# A minibinder for the small chain of carbamoyl phosphate synthase

A lysine reaches out from a helix of the target into a cluster of binder side chains, some acidic and some hydrophobic. The target is the glutamine amidotransferase type-1 domain of the carbamoyl phosphate synthase small chain from Caldanaerobacter subterraneus subsp. tengcongensis, and the binder has 64 residues.

Target: KLAFIDLGTKKGILKMLNSVGFDIYVFPYNASYDDVMQINPDAIFLSNGPGDPKDAVDAIELTKHFIGMKPVLGICLGHQIIALALGCNTVKMKFGHRGANQPVKDLLTNKDYITSQNHGYAVEEESIDKDKITVTHINLNDGTVEGIMHKFLPVFSVQYHPEACPGPRDSTDIFDKFMDIVMVYKRR

Starting binder: QPIYLGLILEVQDAKDKDGNDVDVYFIKRNGEEKVVAVWRDENGLIVKQELFKPEELDKKLKLQ

This is the structural model for those sequences.
């Protein structure tokens, strides 16, 4: 079971999560911890959406409750909300990243991807506690953080839209990785 | 109450009778095909949802 926190999701994200095996329950952005726990979810997902992540107070607080309790993944706005919940900061970008031509490097695999992005806020690298959080992805044009992972908890996120990436997918699909991690945690 | 989606067969854009944008999910639950329609505001947040049978689709929505 996946608790999907809808912040203004694109349909493609839901289809991709379902295709890798998640049984999806869609919650509004202001769902309480107790409301979400009624379905006894195996994992929490935070979707894309518009706006300043700091304004998503309900979603930030909800995410804090689940960190350490359940696996958590987020995309775009969801990535920024997870970073805020972990104690990082976000900043407004001067120009933002917009288009299907944004080069991203996966620092764990050393592979590059051309990605689709549409955002005006970013996680501030200097605010990341490197003792607890690994930067997993960067934008090759300007070095902006494009992904993070908690070193000890099953919490990770990406800024780009992996569901909309052009070209063939590699075996490192973030949605498959999330399902694998959730299956490990479910057995505990 | 959350929206349960089941197995998602297909996703499409649609319009209602008033011209509002609608997200359409063709789903399967317990061997039965259903349609979930979702209306969103200008910020992308859900304001309305409806579950119905596929044969009712043309009466309710116009697929894009």
């Amino acid at each position: 079971k996946l608790a999907f926190i809808d912040l203004g999701t694109k349909k493609g994200i839901l289809k991709m999560l379902n295709s890798v095996g998640f049984d999806i329950y869609v919650f509004p952005y202001n769902a309480s911890y107790d409301d979400v726990m009624q379905i006894n979810p195996d994992a929490i997902f935070l979707s894309n959406g518009p706006g300043d992540p700091k304004d998503a107070v309900d979603a930030i607080e909800l995410t804090k409750h689940f960190i350490g309790m359940k696996p958590v993944l987020g995309i775009c706005l969801g990535h920024q909300i997870i970073a805020l919940a972990l104690g990082c900061n976000t900043v407004k970008m001067k120009f933002g990243h917009r288009g299907a031509n944004q080069p991203v490097k996966d620092l764990l695999t050393n592979k590059d991807y051309i990605t689709s992005q549409n955002h005006g806020y970013a996680v501030e690298e200097e605010s990341i506690d490197k003792d607890k959080i690994t930067v997993t992805h960067i934008n090759l044009n300007d070095g902006t953080v494009e992904g993070i992972m908690h070193k000890f908890l099953p919490v990770f996120s990406v800024q780009y839209h992996p569901e909309a990436c052009p070209g063939p997918r590699d075996s490192t699909d973030i949605f498959d990785k999330f399902m694998d991690i959730v299956m490990v945690y479910k057995r505990r | 109450q959350p929206i349960y989606l089941g197995l998602i067969l297909e996703v499409q854009d649609a319009k209602d009778k008033d011209g509002n944008d609608v997200d359409v999910y063709f789903i399967k639950r317990n061997g039965e095909e259903k349609v979930v329609a979702v209306w969103r505001d200008e910020n992308g947040l859900i304001v309305k949802q409806e579950l119905f049978k596929p044969e009712e689709l043309d009466k309710k929505l116009k697929l894009q």

Structures and outcomes are computed, not measured: each effect reflects how a prediction rates the modelled interface. Every mutant is made from, and compared with, the best design so far, called the reference.

## The paired strands and target Lys11

What do P2T, L5Y and L7M do near the binder's N-terminus? Predicted affinity is far lower. In the reference, binder Pro2 rests against target Tyr25 and Phe27, while Leu7 grazes target Asn18. Binder Leu5 touches target Leu14 and Val26 and pairs backbones with target Ile24. Tyrosine may be too bulky there, but the mutant cannot be placed reliably, and no single swap can be blamed.

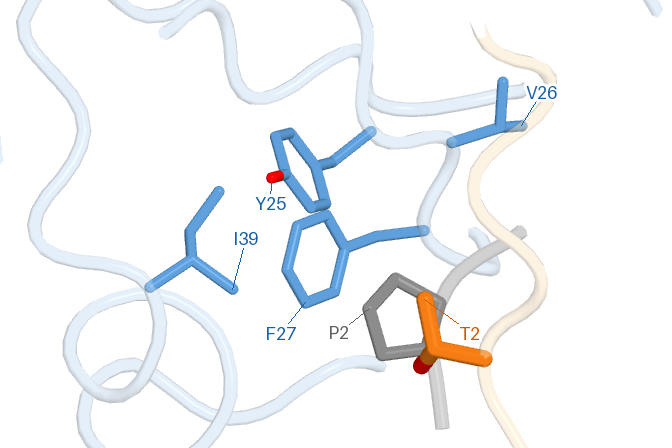
P2T, overlaid on the earlier pose near target Tyr25, Val26, Phe27 and Ile39, with the old side chain gray, the new one orange and target residues blue. Each close-up shows one of several predicted models, with close polar atoms joined by dashes; the text follows the consensus of the predictions, so the two can differ.

How does Y25D with L45W fare? It ranks far lower. Binder Tyr25, on the third strand, lies against target Lys11 and Leu14, whereas aspartate only brushes Leu14. Binder Asp23 also loses its salt bridge to that lysine. Trp45 keeps leucine's contacts with target Leu7 and Tyr29, so the missing ring at 25 is the likelier cause.

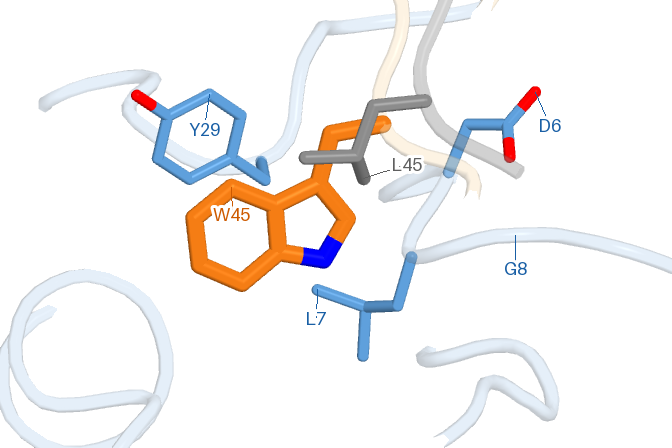
L45W beside target Asp6, Leu7, Gly8 and Tyr29.

What about D23A, on the binder's third strand? Predicted affinity is lower. Alanine still touches target Lys11 but cannot form aspartate's salt bridge, suggesting that the charge matters.

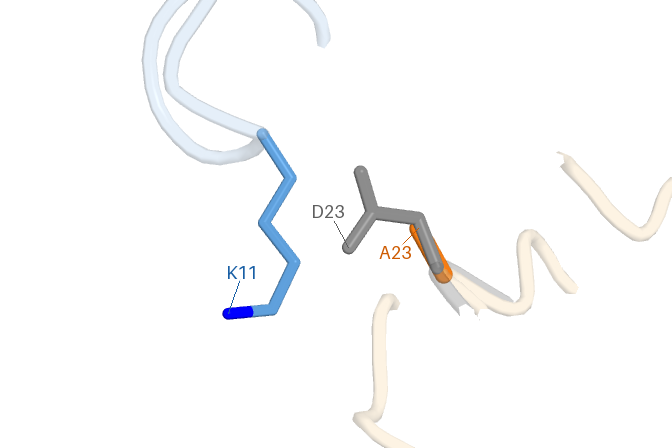
D23A beside target Lys11.

## The loops around target Asp6 and Tyr29

What follows from L45H, in a binder loop? The mutant ranks higher and becomes the reference. Leucine touches target Leu7 and Tyr29, histidine only Tyr29. A small polar ring may suit that tyrosine, though the contacts alone do not explain the gain.

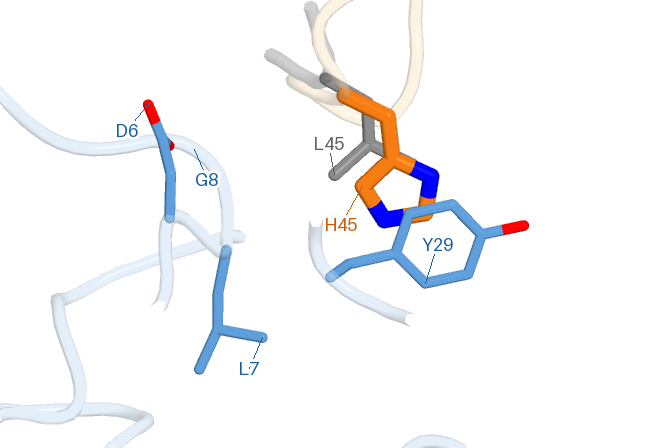
L45H beside target Asp6, Leu7, Gly8 and Tyr29.

And I46E, next door? Predicted affinity is much lower. Binder Ile46 sits against target Asp6, but glutamate finds no lasting partner, probably because the acids repel. Farther away, binder Pro2 loses contact with target Tyr25.

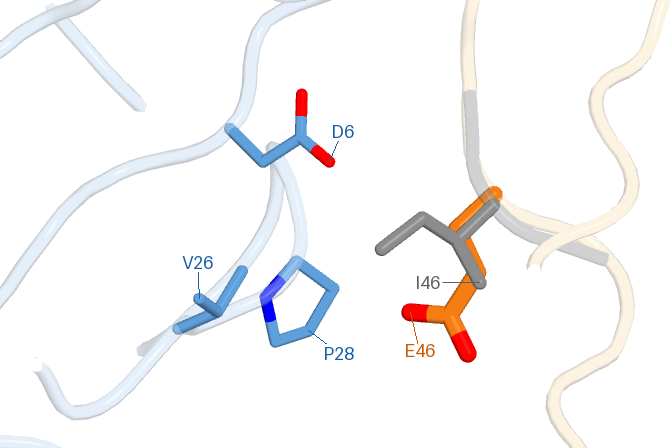
I46E near target Asp6, Val26 and Pro28.

Where do I3W, I8T and D13W leave the design? It ranks far lower. In the reference, binder Ile3 pairs backbones with target Val26, Ile8 nestles against target Leu14, Lys15 and Asn18, and Asp13 forms a salt bridge with target Lys11. Shrinking Ile8 or removing the acid could each hurt, but the mutant's placement is too uncertain to say.

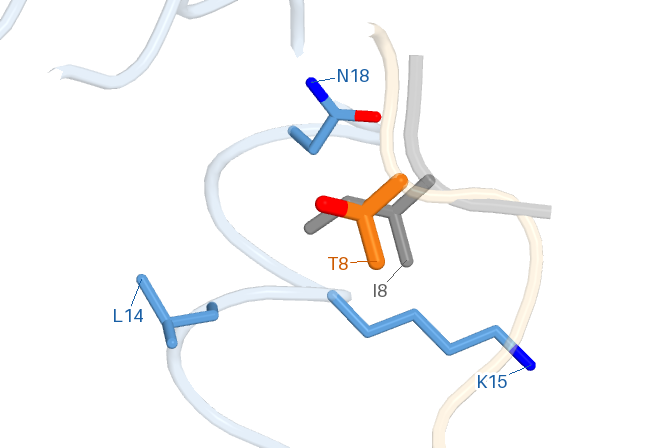
I8T, overlaid on the earlier pose near target Leu14, Lys15 and Asn18.

What happens with H45E and I46T? Predicted affinity is far lower. Binder Glu45 retains histidine's contact with target Tyr29, while Thr46 hardly reaches target Asp6. Weaker packing at 46 and a new acid near Asp6 are both plausible causes.

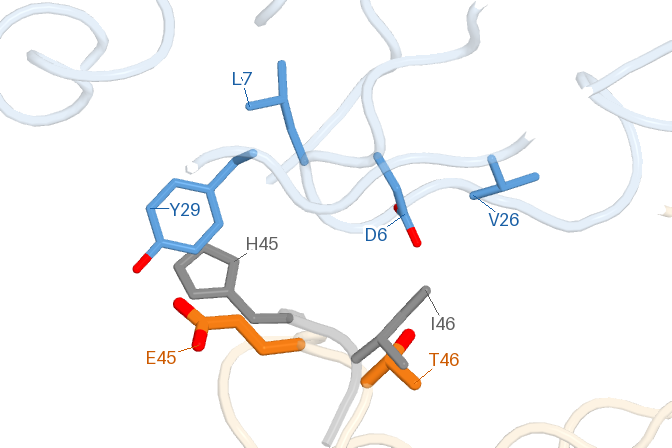
H45E and I46T near target Asp6, Leu7, Val26 and Tyr29.

How does R40H combine with H45W? The pair ranks much lower. On the binder's fourth strand, Arg40's salt bridge to target Asp6 gives way to a histidine hydrogen bond. Binder Trp45 adds target Leu7 to its Tyr29 contact, and binder Gly44 gains a backbone hydrogen bond to target Gly8. The lost charge may outweigh these additions, or tryptophan may fit poorly.

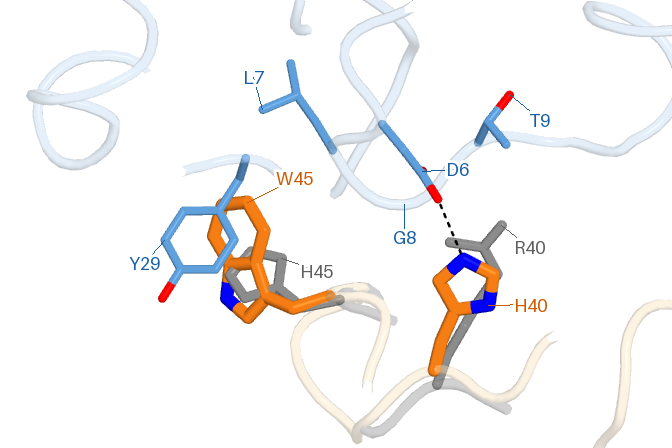
R40H and H45W near target Asp6, Leu7, Gly8, Thr9 and Tyr29.

## The face along target Leu14 and Asn18

What is the effect of I3V with Y25Q? Predicted affinity is far lower. Binder Val3 meets target Asp35 instead of pairing with Val26, and Gln25 leaves target Lys11 and Leu14, only skimming Val26. Binder Pro2, Tyr4 and Ile8 also lose contacts. The binder appears to shift, perhaps for want of the ring at 25.

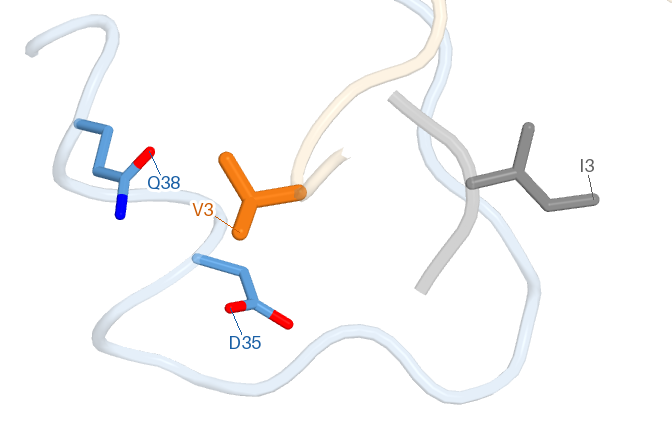
I3V near target Asp35 and Gln38, with the old binder overlaid on the new pose.

How do G6P, Y25F and G44E compare with the reference? Together they rank higher, and all are carried forward. Binder Pro6 keeps glycine's backbone hydrogen bond to target Asn18 and may stiffen its loop. Phe25 preserves the contacts with target Lys11 and Leu14, so the hydroxyl seems dispensable. Glu44 reaches target Pro50, where glycine only skirted target residues 6 to 8, and binder Ile3 settles against target Val26. The credit cannot be divided.

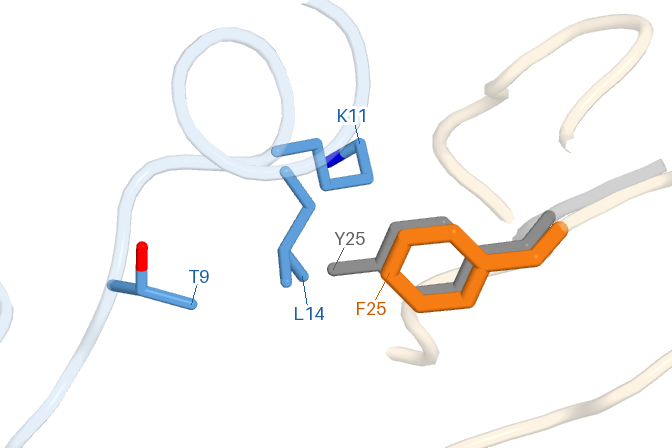
Y25F beside target Thr9, Lys11 and Leu14.

What comes of L7K with Q49H? Predicted affinity is higher, making this mutant the reference. Binder Lys7, like leucine, only grazes target Asn18, and neither residue at 49, on the fifth strand, holds a target contact. Binder Ile3 actually loses its packing against target Val26. The contacts leave this gain unexplained.

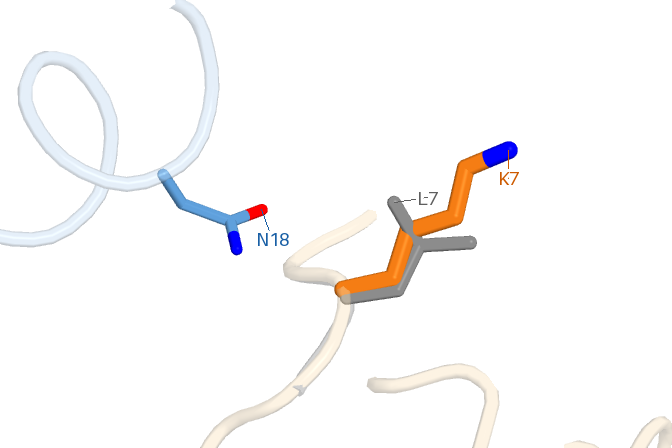
L7K beside target Asn18.

## The binder's sheet and helix

What do Q12A and L51I change? The rank is about the same, so the reference stays. On the binder's second strand, alanine brushes target Lys11 just as glutamine does. Position 51, on the fifth strand, makes no lasting target contact with either side chain.

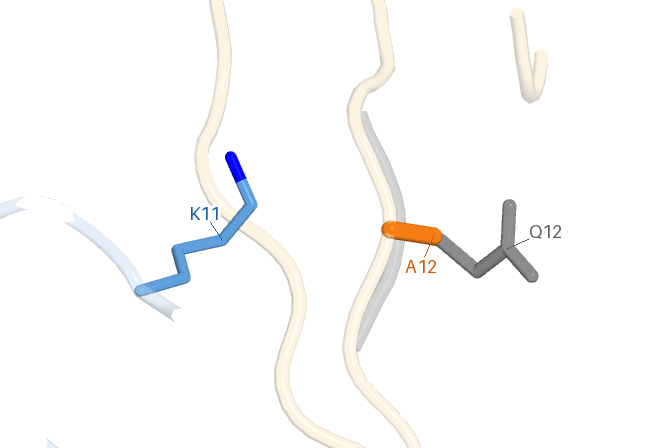
Q12A beside target Lys11, in the mutant with L51I.

And Q12A with K59S? Predicted affinity is essentially unchanged. Binder Ala12 again skims target Lys11, and position 59, in the binder's helix, engages the target with neither lysine nor serine.

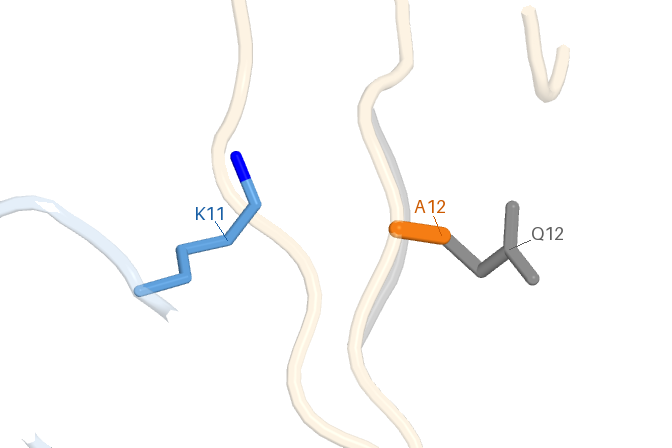
Q12A beside target Lys11, in the mutant with K59S.

What does Q12A do alone? It ranks about level with the reference and is not kept. The glancing contact with target Lys11 persists, so the glutamine side chain seems to add little.

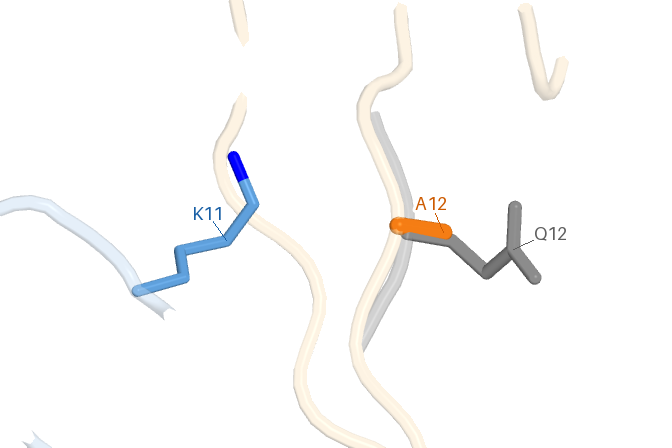
Q12A alone, beside target Lys11.

How does the design respond to K7W, F25V and R40E? It ranks far lower. Binder Trp7 still only grazes target Asn18, while Val25 loses the ring's contacts with target Lys11 and Leu14. Glu40 puts a like charge beside target Asp6, arginine's former partner, and forms a salt bridge with target Lys11, which binder Asp13 lets go. The repulsion and the missing ring probably both contribute.

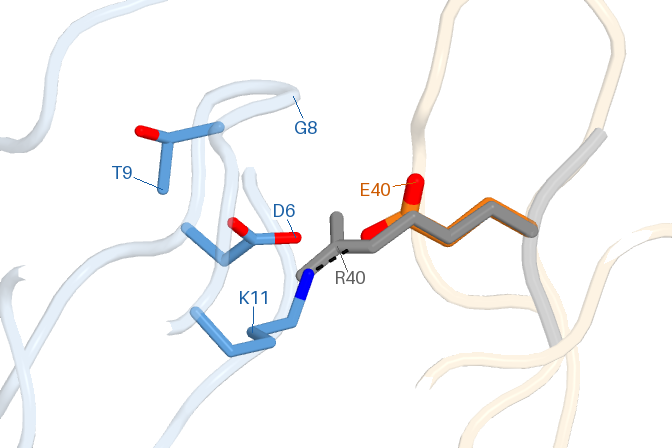
R40E near target Asp6, Gly8, Thr9 and Lys11.

What about Q12A, K53P and K59S together? Predicted affinity is comparable, and the reference stands. Binder Ala12 remains on the fringe of target Lys11, while loop position 53 and helix position 59 have no stable target partner before or after.

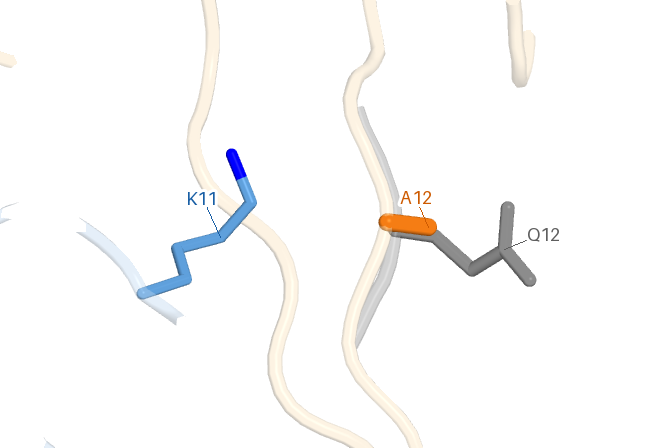
Q12A beside target Lys11, in the mutant with K53P and K59S.

What does F25E do by itself? Predicted affinity is far lower. Phenylalanine covers target Lys11 and Leu14, but glutamate merely brushes the leucine. Binder Tyr4 loses its hydrogen bond to target Asp23, and binder Glu10 its salt bridge to target Lys15. Despite the lysine's charge, this spot seems to need a broad nonpolar face, consistent with the mutants carrying Asp, Gln or Val here.

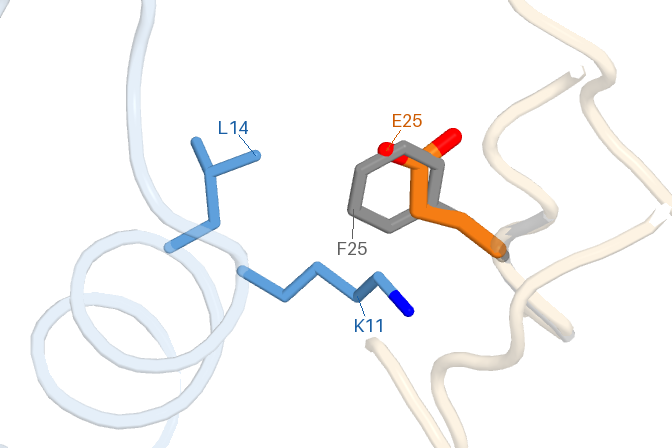
F25E beside target Lys11 and Leu14.

## The whole interface

The best design carries G6P, L7K, Y25F, G44E, L45H and Q49H. It ranks far higher than the start, and its interface is predicted with confidence.

Final binder: QPIYLPKILEVQDAKDKDGNDVDVFFIKRNGEEKVVAVWRDENEHIVKHELFKPEELDKKLKLQ

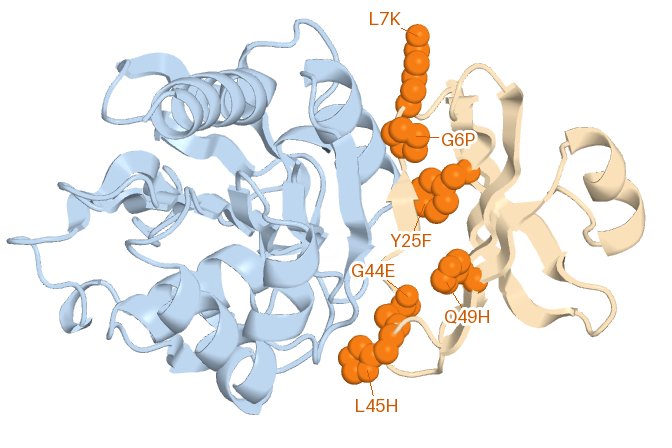
The final complex, with the target pale blue, the binder pale orange and side chains that differ from the start as orange spheres.

The predictions favor an aromatic ring at binder position 25, against target Lys11 and Leu14, with acids nearby: binder Asp23 and Asp13 for target Lys11, and Glu10 for target Lys15. Around target Asp6 they favor arginine at binder position 40 and a hydrophobic side chain such as isoleucine at 46. Histidine at 45 does best of those tried beside target Tyr29.

The modelled interface also rests on binder Ile3 and Leu5 pairing with the target's strand, flanked by Pro2 and Tyr4, and on Ile8 against the target's helix, though none was tested alone. Binder positions 12, 51, 53 and 59 tolerate the swaps tried. The predictions argue against small or polar residues at 25, removing the charge at 23, and acids at 46 or, probably, 40.